Designing a nanobody against a thioredoxin-like domain

The site on this thioredoxin-like fold domain-containing protein from Oscillospiraceae is mostly helical, and it mixes greasy side chains with charged and polar ones. A binder has to cover the greasy parts without stranding polar groups that give up their water. Every structure and binding effect described here is inferred by computation, not observed.

Target sequence: MKSIKVTVCVCTHCIMNGAMDIIESVESLKKLKYEIRHNAKIGVDTEVLHTEHDHTASCPVVKIDGEVIERATNEQVMSKILSIIRK

Starting nanobody: DVQLVESGGGLVQAGGSLGLSCAASGTLGKYYLMGWYRQAPGKQREMVATSSSAGYTTYADSAKGRFTISRDNAKNTVYLQMNSLKPEDTAVYYCNYLGINPSTGIVDYWGQGTQVTVSS

Folding the sequences together gives this model.
Amino acid sequence: MKSIKVTVCVCTHCIMNGAMDIIESVESLKKLKYEIRHNAKIGVDTEVLHTEHDHTASCPVVKIDGEVIERATNEQVMSKILSIIRK
Amino acid sequence: DVQLVESGGGLVQAGGSLGLSCAASGTLGKYYLMGWYRQAPGKQREMVATSSSAGYTTYADSAKGRFTISRDNAKNTVYLQMNSLKPEDTAVYYCNYLGINPSTGIVDYWGQGTQVTVSS
């Protein structure tokens, strides 16, 4: 089982720039039943942690496994999670 | 389900070049990672290069500077251009699709593999 911690800044500027949509997308992974067709059960356990920092020019800010993503989009975050699962 | 069609493998002399392609068809999700992995005899399968649906690419250290992954979003196809090939690049190369399906979860599909042999 691989555990992935996703830290999302929930300061006002980050929320205004889509942080909650990112949180929702990552949280949706917890609601799905995982199916792994070609490998022994490769499970993922995602945990969304909230933090508050003022990041006006960088919002939204997301940290995954030590990597900081500024001006993060759903696509970037979900792609990074997939890359970690595959690694 | 996602199906992968690989092409481009073969025999090439050291220093030469070879291009691989992998077309994905079927029900593709919004978020996915496609890429190339290789396995030489007696070794573990290793990542060579990946390209995400968001356009992020990664390369193994052994591939950097020599291999280029690219993607055609209209065709849902990834390409691996391999230049300056060495005998140690000899392996079976596999295409992989790792995606998120909202109904079934994380899905992982592999191609059947294509042999790349680099002669000295």

Numbering runs sequentially along each chain, not by an antibody scheme. Each variant is built from, and compared with, the best design so far.

1. What do Y31H in CDR1 and G99W in CDR3 do together? The variant ranks worse. Tyr31 originally rests on target Asn74, Glu75 and Met78, while Gly99 grazes target Leu82; the variant has no reliable pose. A smaller, more polar ring or crowding by tryptophan could be responsible.

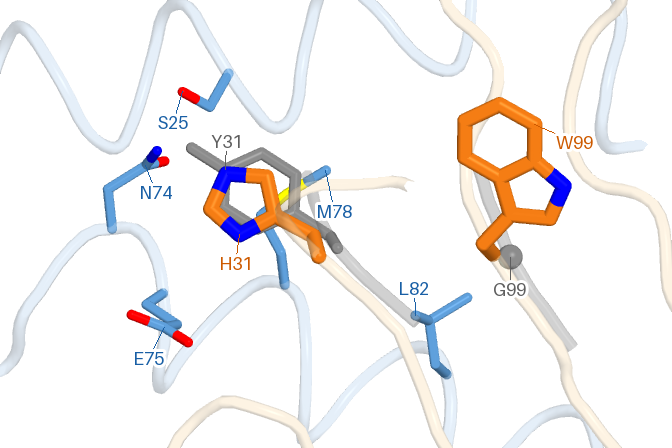
Y31H and G99W near target Asn74, Glu75, Met78 and Leu82, with old side chains gray, new ones orange and target residues blue. Throughout, dashed lines are the polar contacts of just the one model drawn; the description keeps to bonds found in a majority of the models.

2. How does I100P in CDR3 fare? Predicted affinity falls sharply. Ile100 lies against target Leu29 and Leu82, and with proline no clear binding mode emerges. Proline probably reaches those leucines poorly and may also distort the loop.

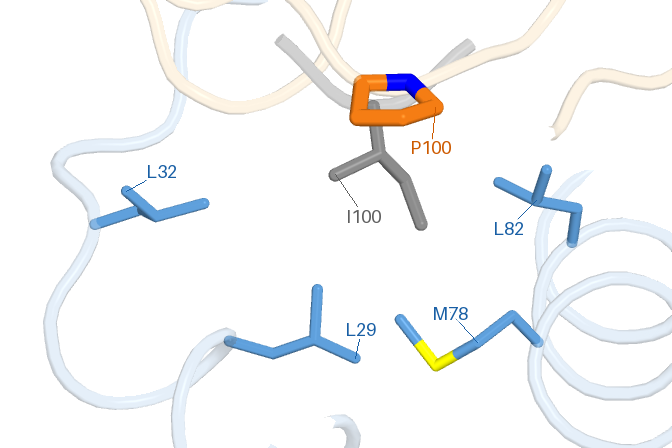
I100P laid onto the earlier pose, near target Leu29 and Leu82.

3. What follows from L33G in CDR1? It ranks worse. Leu33 covers target Leu82 and Arg86, whereas the glycine variant cannot be placed with confidence. Removing the side chain presumably leaves a gap over this helix.

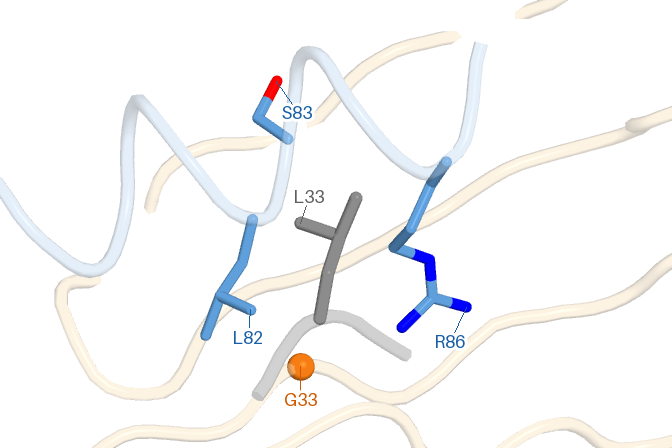
L33G beside target Leu82, Ser83 and Arg86.

4. What about T58D in CDR2 with P102L in CDR3? The pair ranks better and is carried forward. Thr58 has no steady contact, but Asp58 just reaches the oppositely charged target Lys87. Pro102 only brushes target Leu32, while Leu102 also lightly meets Ser25, Ser28, Leu29 and Met78. Charge matching or wider nonpolar cover could explain the gain.

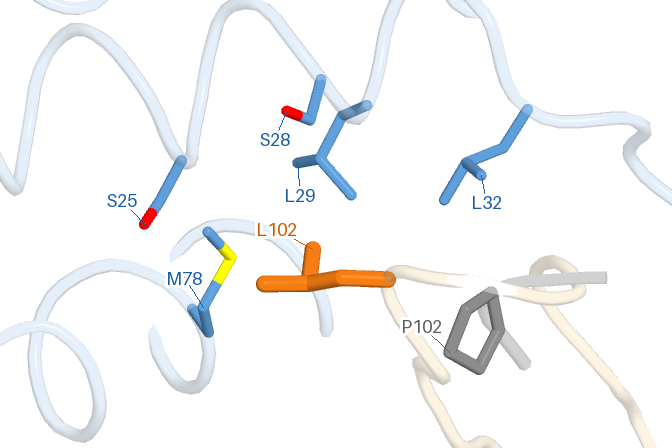
P102L among target Ser25, Ser28, Leu29, Leu32 and Met78.

5. How do the CDR3 edits N96D and N101M compare? Predicted affinity falls. The hydrogen bond from Asn96 to target Arg86 becomes a salt bridge, and position 101 skims target Leu32 both before and after. These contacts do not explain the loss, and an added salt bridge evidently guarantees nothing.

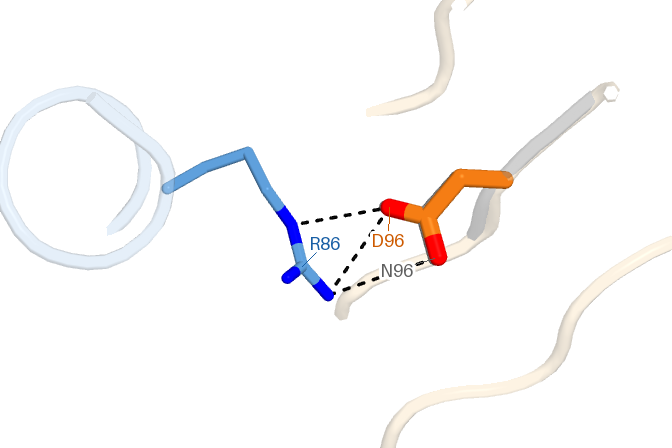
N96D beside target Arg86, with the old binder laid onto the new pose.

6. What happens with L98E and I106T, both in CDR3? Predicted affinity rises, and both edits are kept. Leu98 sits against target Leu82, Ile85 and Arg86. Glu98 instead forms salt bridges with target Arg37 and Arg86 and hydrogen bonds with target Tyr34 and His38. Position 106 touches that tyrosine either way. The glutamate is the likelier contributor, since its carboxylate finds both positive charges and hydrogen-bond donors.

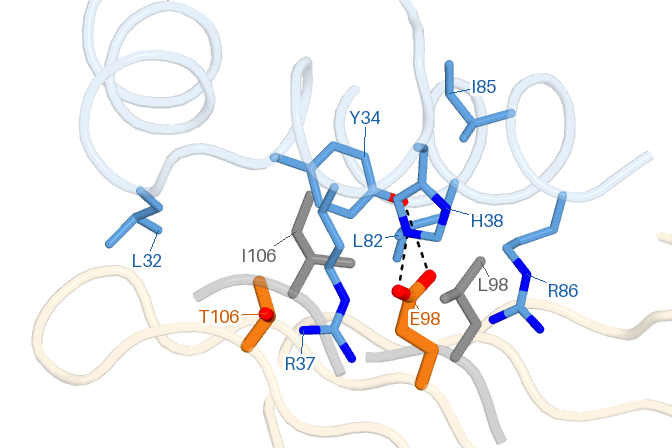
L98E and I106T near target Tyr34, Arg37, His38 and Arg86.

7. Where do D58Q in CDR2 and E98Y in CDR3 leave the design? It ranks far worse. Asp58, by now hydrogen-bonded to target Ser83 and salt-bridged to target Lys87, gives way to a glutamine that hardly meets either. Tyr98 leans on target Arg86 but loses the glutamate's polar network. Removing two acids from a basic surface is a plausible cause, though their shares are unknown.

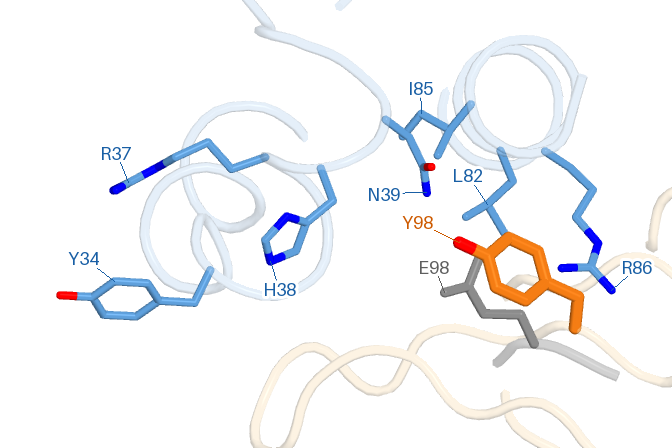
E98Y near target Tyr34, Arg37, His38 and Arg86.

8. What is the effect of L33R in CDR1 with N101W in CDR3? Predicted affinity falls steeply. Leu33 now contacts target Leu82, Ser83 and Arg86, and Asn101 only grazes target Leu32; the variant lacks a dependable pose. Arginine may be repelled by target Arg86, although the bulky tryptophan could also interfere.

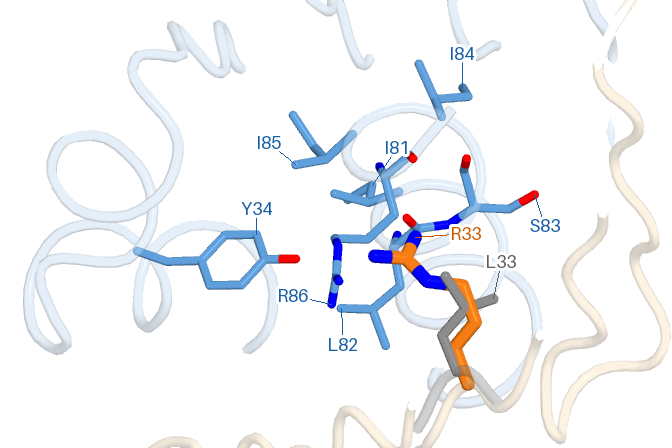
L33R laid onto the earlier pose, near target Leu82, Ser83 and Arg86.

9. And L33D in CDR1, on its own? This ranks far worse, with no trustworthy pose. Aspartate could in principle pair with target Arg86, but it replaces the leucine covering target Leu82. That spot seems to need nonpolar contact more than a complementary charge.

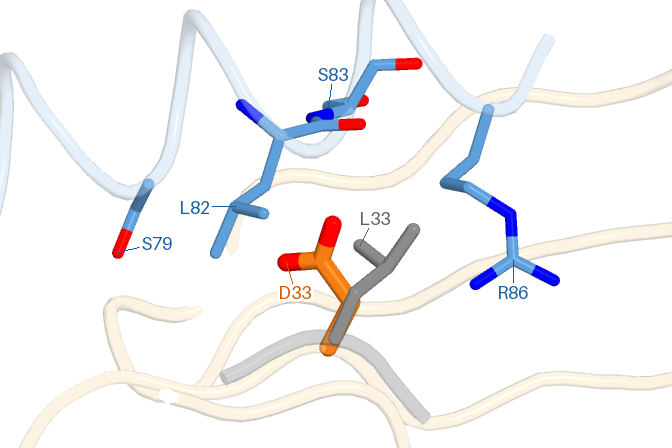
L33D laid onto the earlier pose, near target Leu82, Ser83 and Arg86.

10. What comes of Y31F in CDR1 and Y56F in CDR2? Predicted affinity is about unchanged, so the tyrosines stay. Phe31 keeps the contacts with target Asn74, Glu75 and Met78. Phe56 retains target Gln76 and Lys80 but loses Ser79. The rings appear to matter more than their hydroxyls.

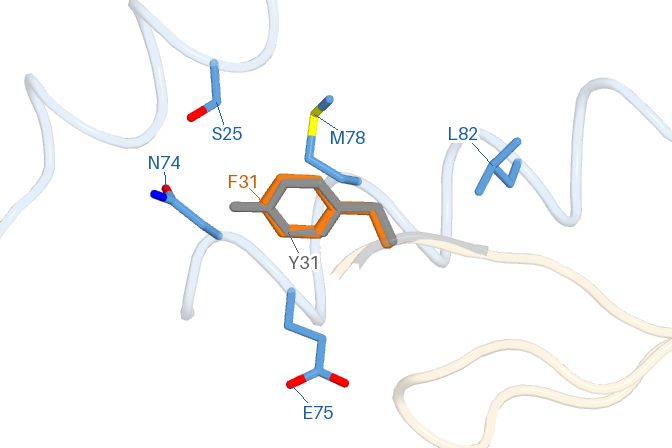
Y31F beside target Asn74, Glu75 and Met78.

11. How does D108R in CDR3 perform? It ranks far worse. Asp108 forms a salt bridge with target Arg37, and the arginine variant has no settled placement. Reversing the charge probably turns attraction into repulsion.

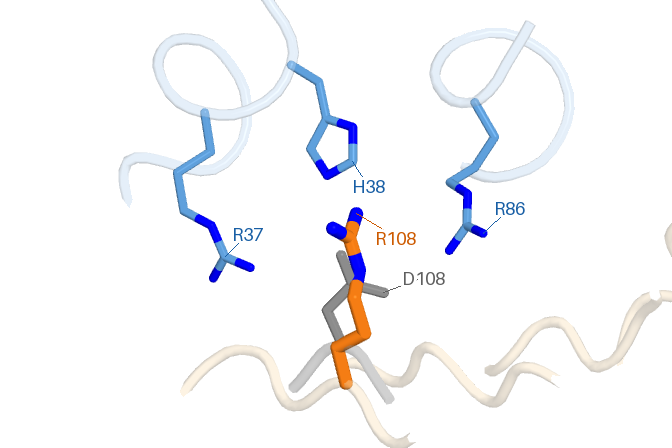
D108R near target Arg37, His38 and Arg86.

12. What do Y31V in CDR1 and G105P in CDR3 bring? Predicted affinity falls a long way, and the pose becomes uncertain. Valine may be too short to replace Tyr31 against target Asn74, Glu75 and Met78. Alternatively, proline may strain the loop where flexible Gly105 passes target Leu32.

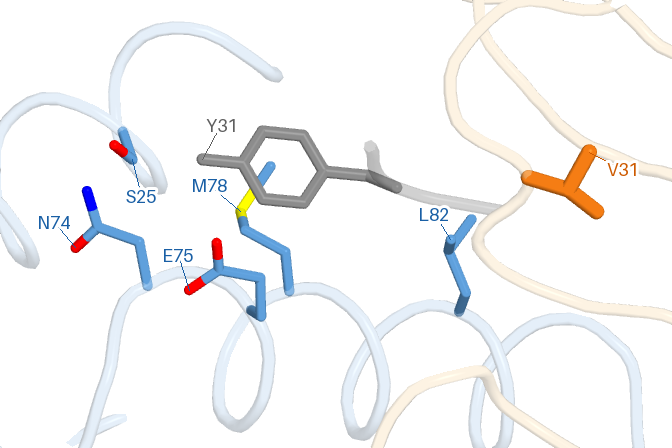
Y31V laid onto the earlier pose, near target Asn74, Glu75 and Met78.

13. What does A54G in CDR2 change? The variant ranks worse. Gly54 preserves the backbone hydrogen bond to target Ser79 but loses alanine's contact with target Gln76. The methyl group likely supplies useful packing, and glycine may also loosen the loop.

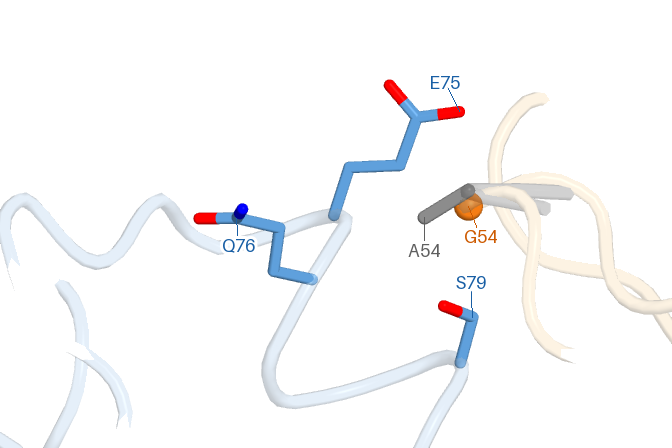
A54G beside target Glu75, Gln76 and Ser79.

14. What results from D58K in CDR2? Predicted affinity rises, and the lysine is kept. Aspartate's salt bridge to target Lys87 disappears, and Lys58 instead hydrogen-bonds to the backbone of target Ser83, Ile84 and Arg86. Exposed carbonyls at a helix's C-terminal end suit an ammonium group, which may outweigh the like charge of nearby target Lys2.

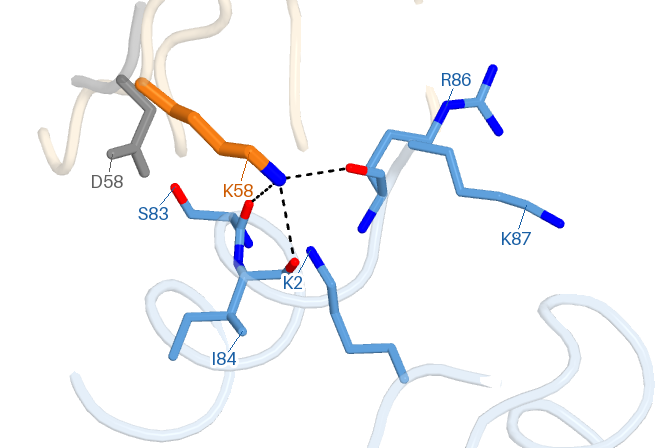
D58K near target Lys2, Ser83, Ile84, Arg86 and Lys87.

15. How does T106I, restoring the original CDR3 residue, turn out? It ranks better and joins the best design so far. Thr106 hydrogen-bonds to target Arg37, whereas Ile106 nestles against target Leu32, Tyr34 and Arg37. Broader packing seems worth more than that bond, which also suggests that L98E drove the gain in variant 6.

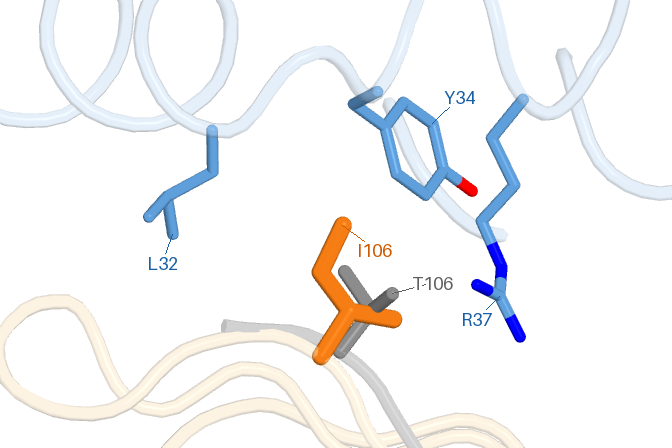
T106I beside target Leu32, Tyr34 and Arg37.

16. What about L33Y in CDR1 together with Y56D in CDR2? The pair ranks far worse and yields no convincing pose. Tyrosine may overfill the space Leu33 occupies against target Leu82, Ser83 and Arg86. Aspartate removes the ring lying along target Gln76, Ser79 and Lys80. Either could account for the drop.

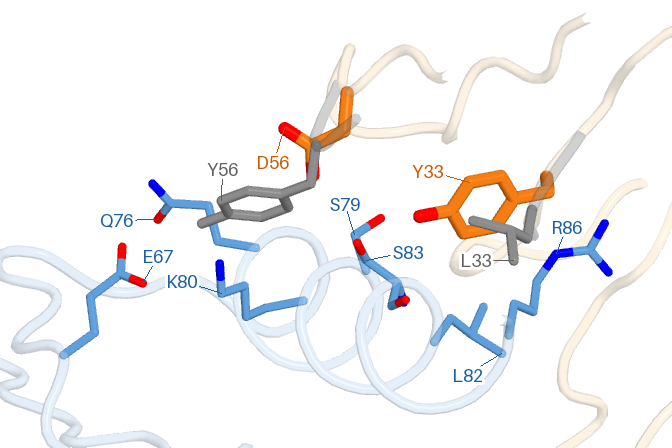
L33Y and Y56D near target Gln76, Ser79, Lys80, Leu82, Ser83 and Arg86.

17. What does L33F in CDR1 do alone? Predicted affinity falls heavily, and the binding mode is unresolved. Phenylalanine is nonpolar like leucine, so greasiness is not enough. Its rigid ring probably fits badly against target Leu82, Ser83 and Arg86.

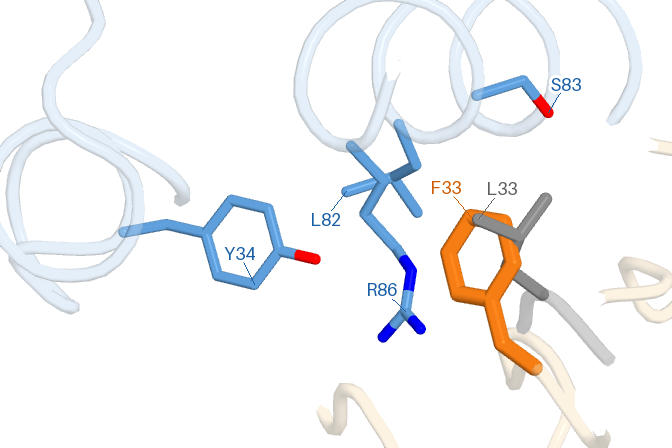
L33F near target Leu82, Ser83 and Arg86.

18. How do T57L in CDR2 and D108L in CDR3 fare? They rank worse. Position 57 scarcely meets target Ser83 with either side chain. Asp108 now bridges target Arg37 and Arg86, which Leu108 only brushes. The lost salt bridges are the likelier cause, in line with variant 11.

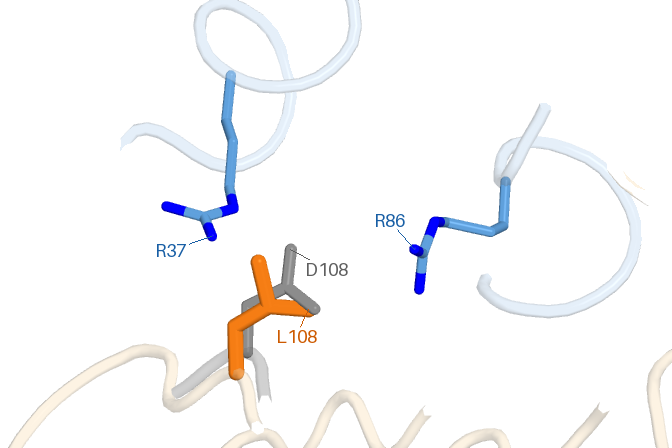
D108L beside target Arg37 and Arg86.

The overall best is variant 15, which carries T58K, L98E and P102L. It ranks far better than the start and has a confidently predicted interface.

Final nanobody: DVQLVESGGGLVQAGGSLGLSCAASGTLGKYYLMGWYRQAPGKQREMVATSSSAGYTKYADSAKGRFTISRDNAKNTVYLQMNSLKPEDTAVYYCNYEGINLSTGIVDYWGQGTQVTVSS

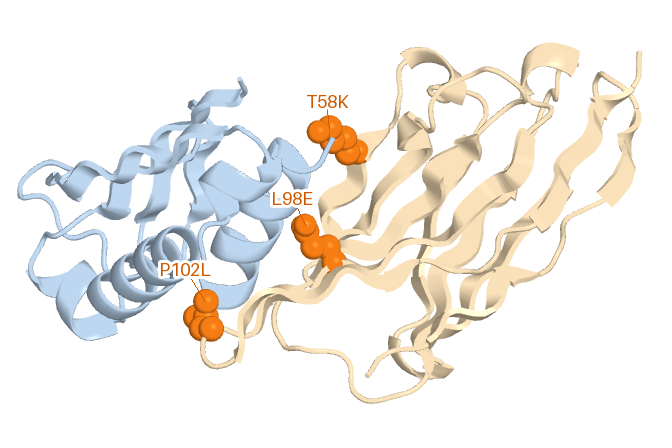
The final complex, with the target pale blue, the binder pale orange and side chains that differ from the start as orange spheres.

Against this target, the predictions favor acids at binder positions 98 and 108, facing target Arg37 and Arg86, with Asn96 adding a hydrogen bond to Arg86. They favor aliphatic side chains at 33, 100 and 106 over target Leu29, Leu32, Tyr34 and Leu82, and possibly leucine at 102. Aromatic rings at 31 and 56 and alanine at 54 suit the helix running from target Asn74 onward, while lysine at 58 suits the backbone at its end.

The predictions argue against proline at 100, glycine at 54 and loss or reversal of the charge at 108. Position 33 looks especially demanding: every variant replacing its leucine, whether with something smaller, charged or aromatic, ranks worse.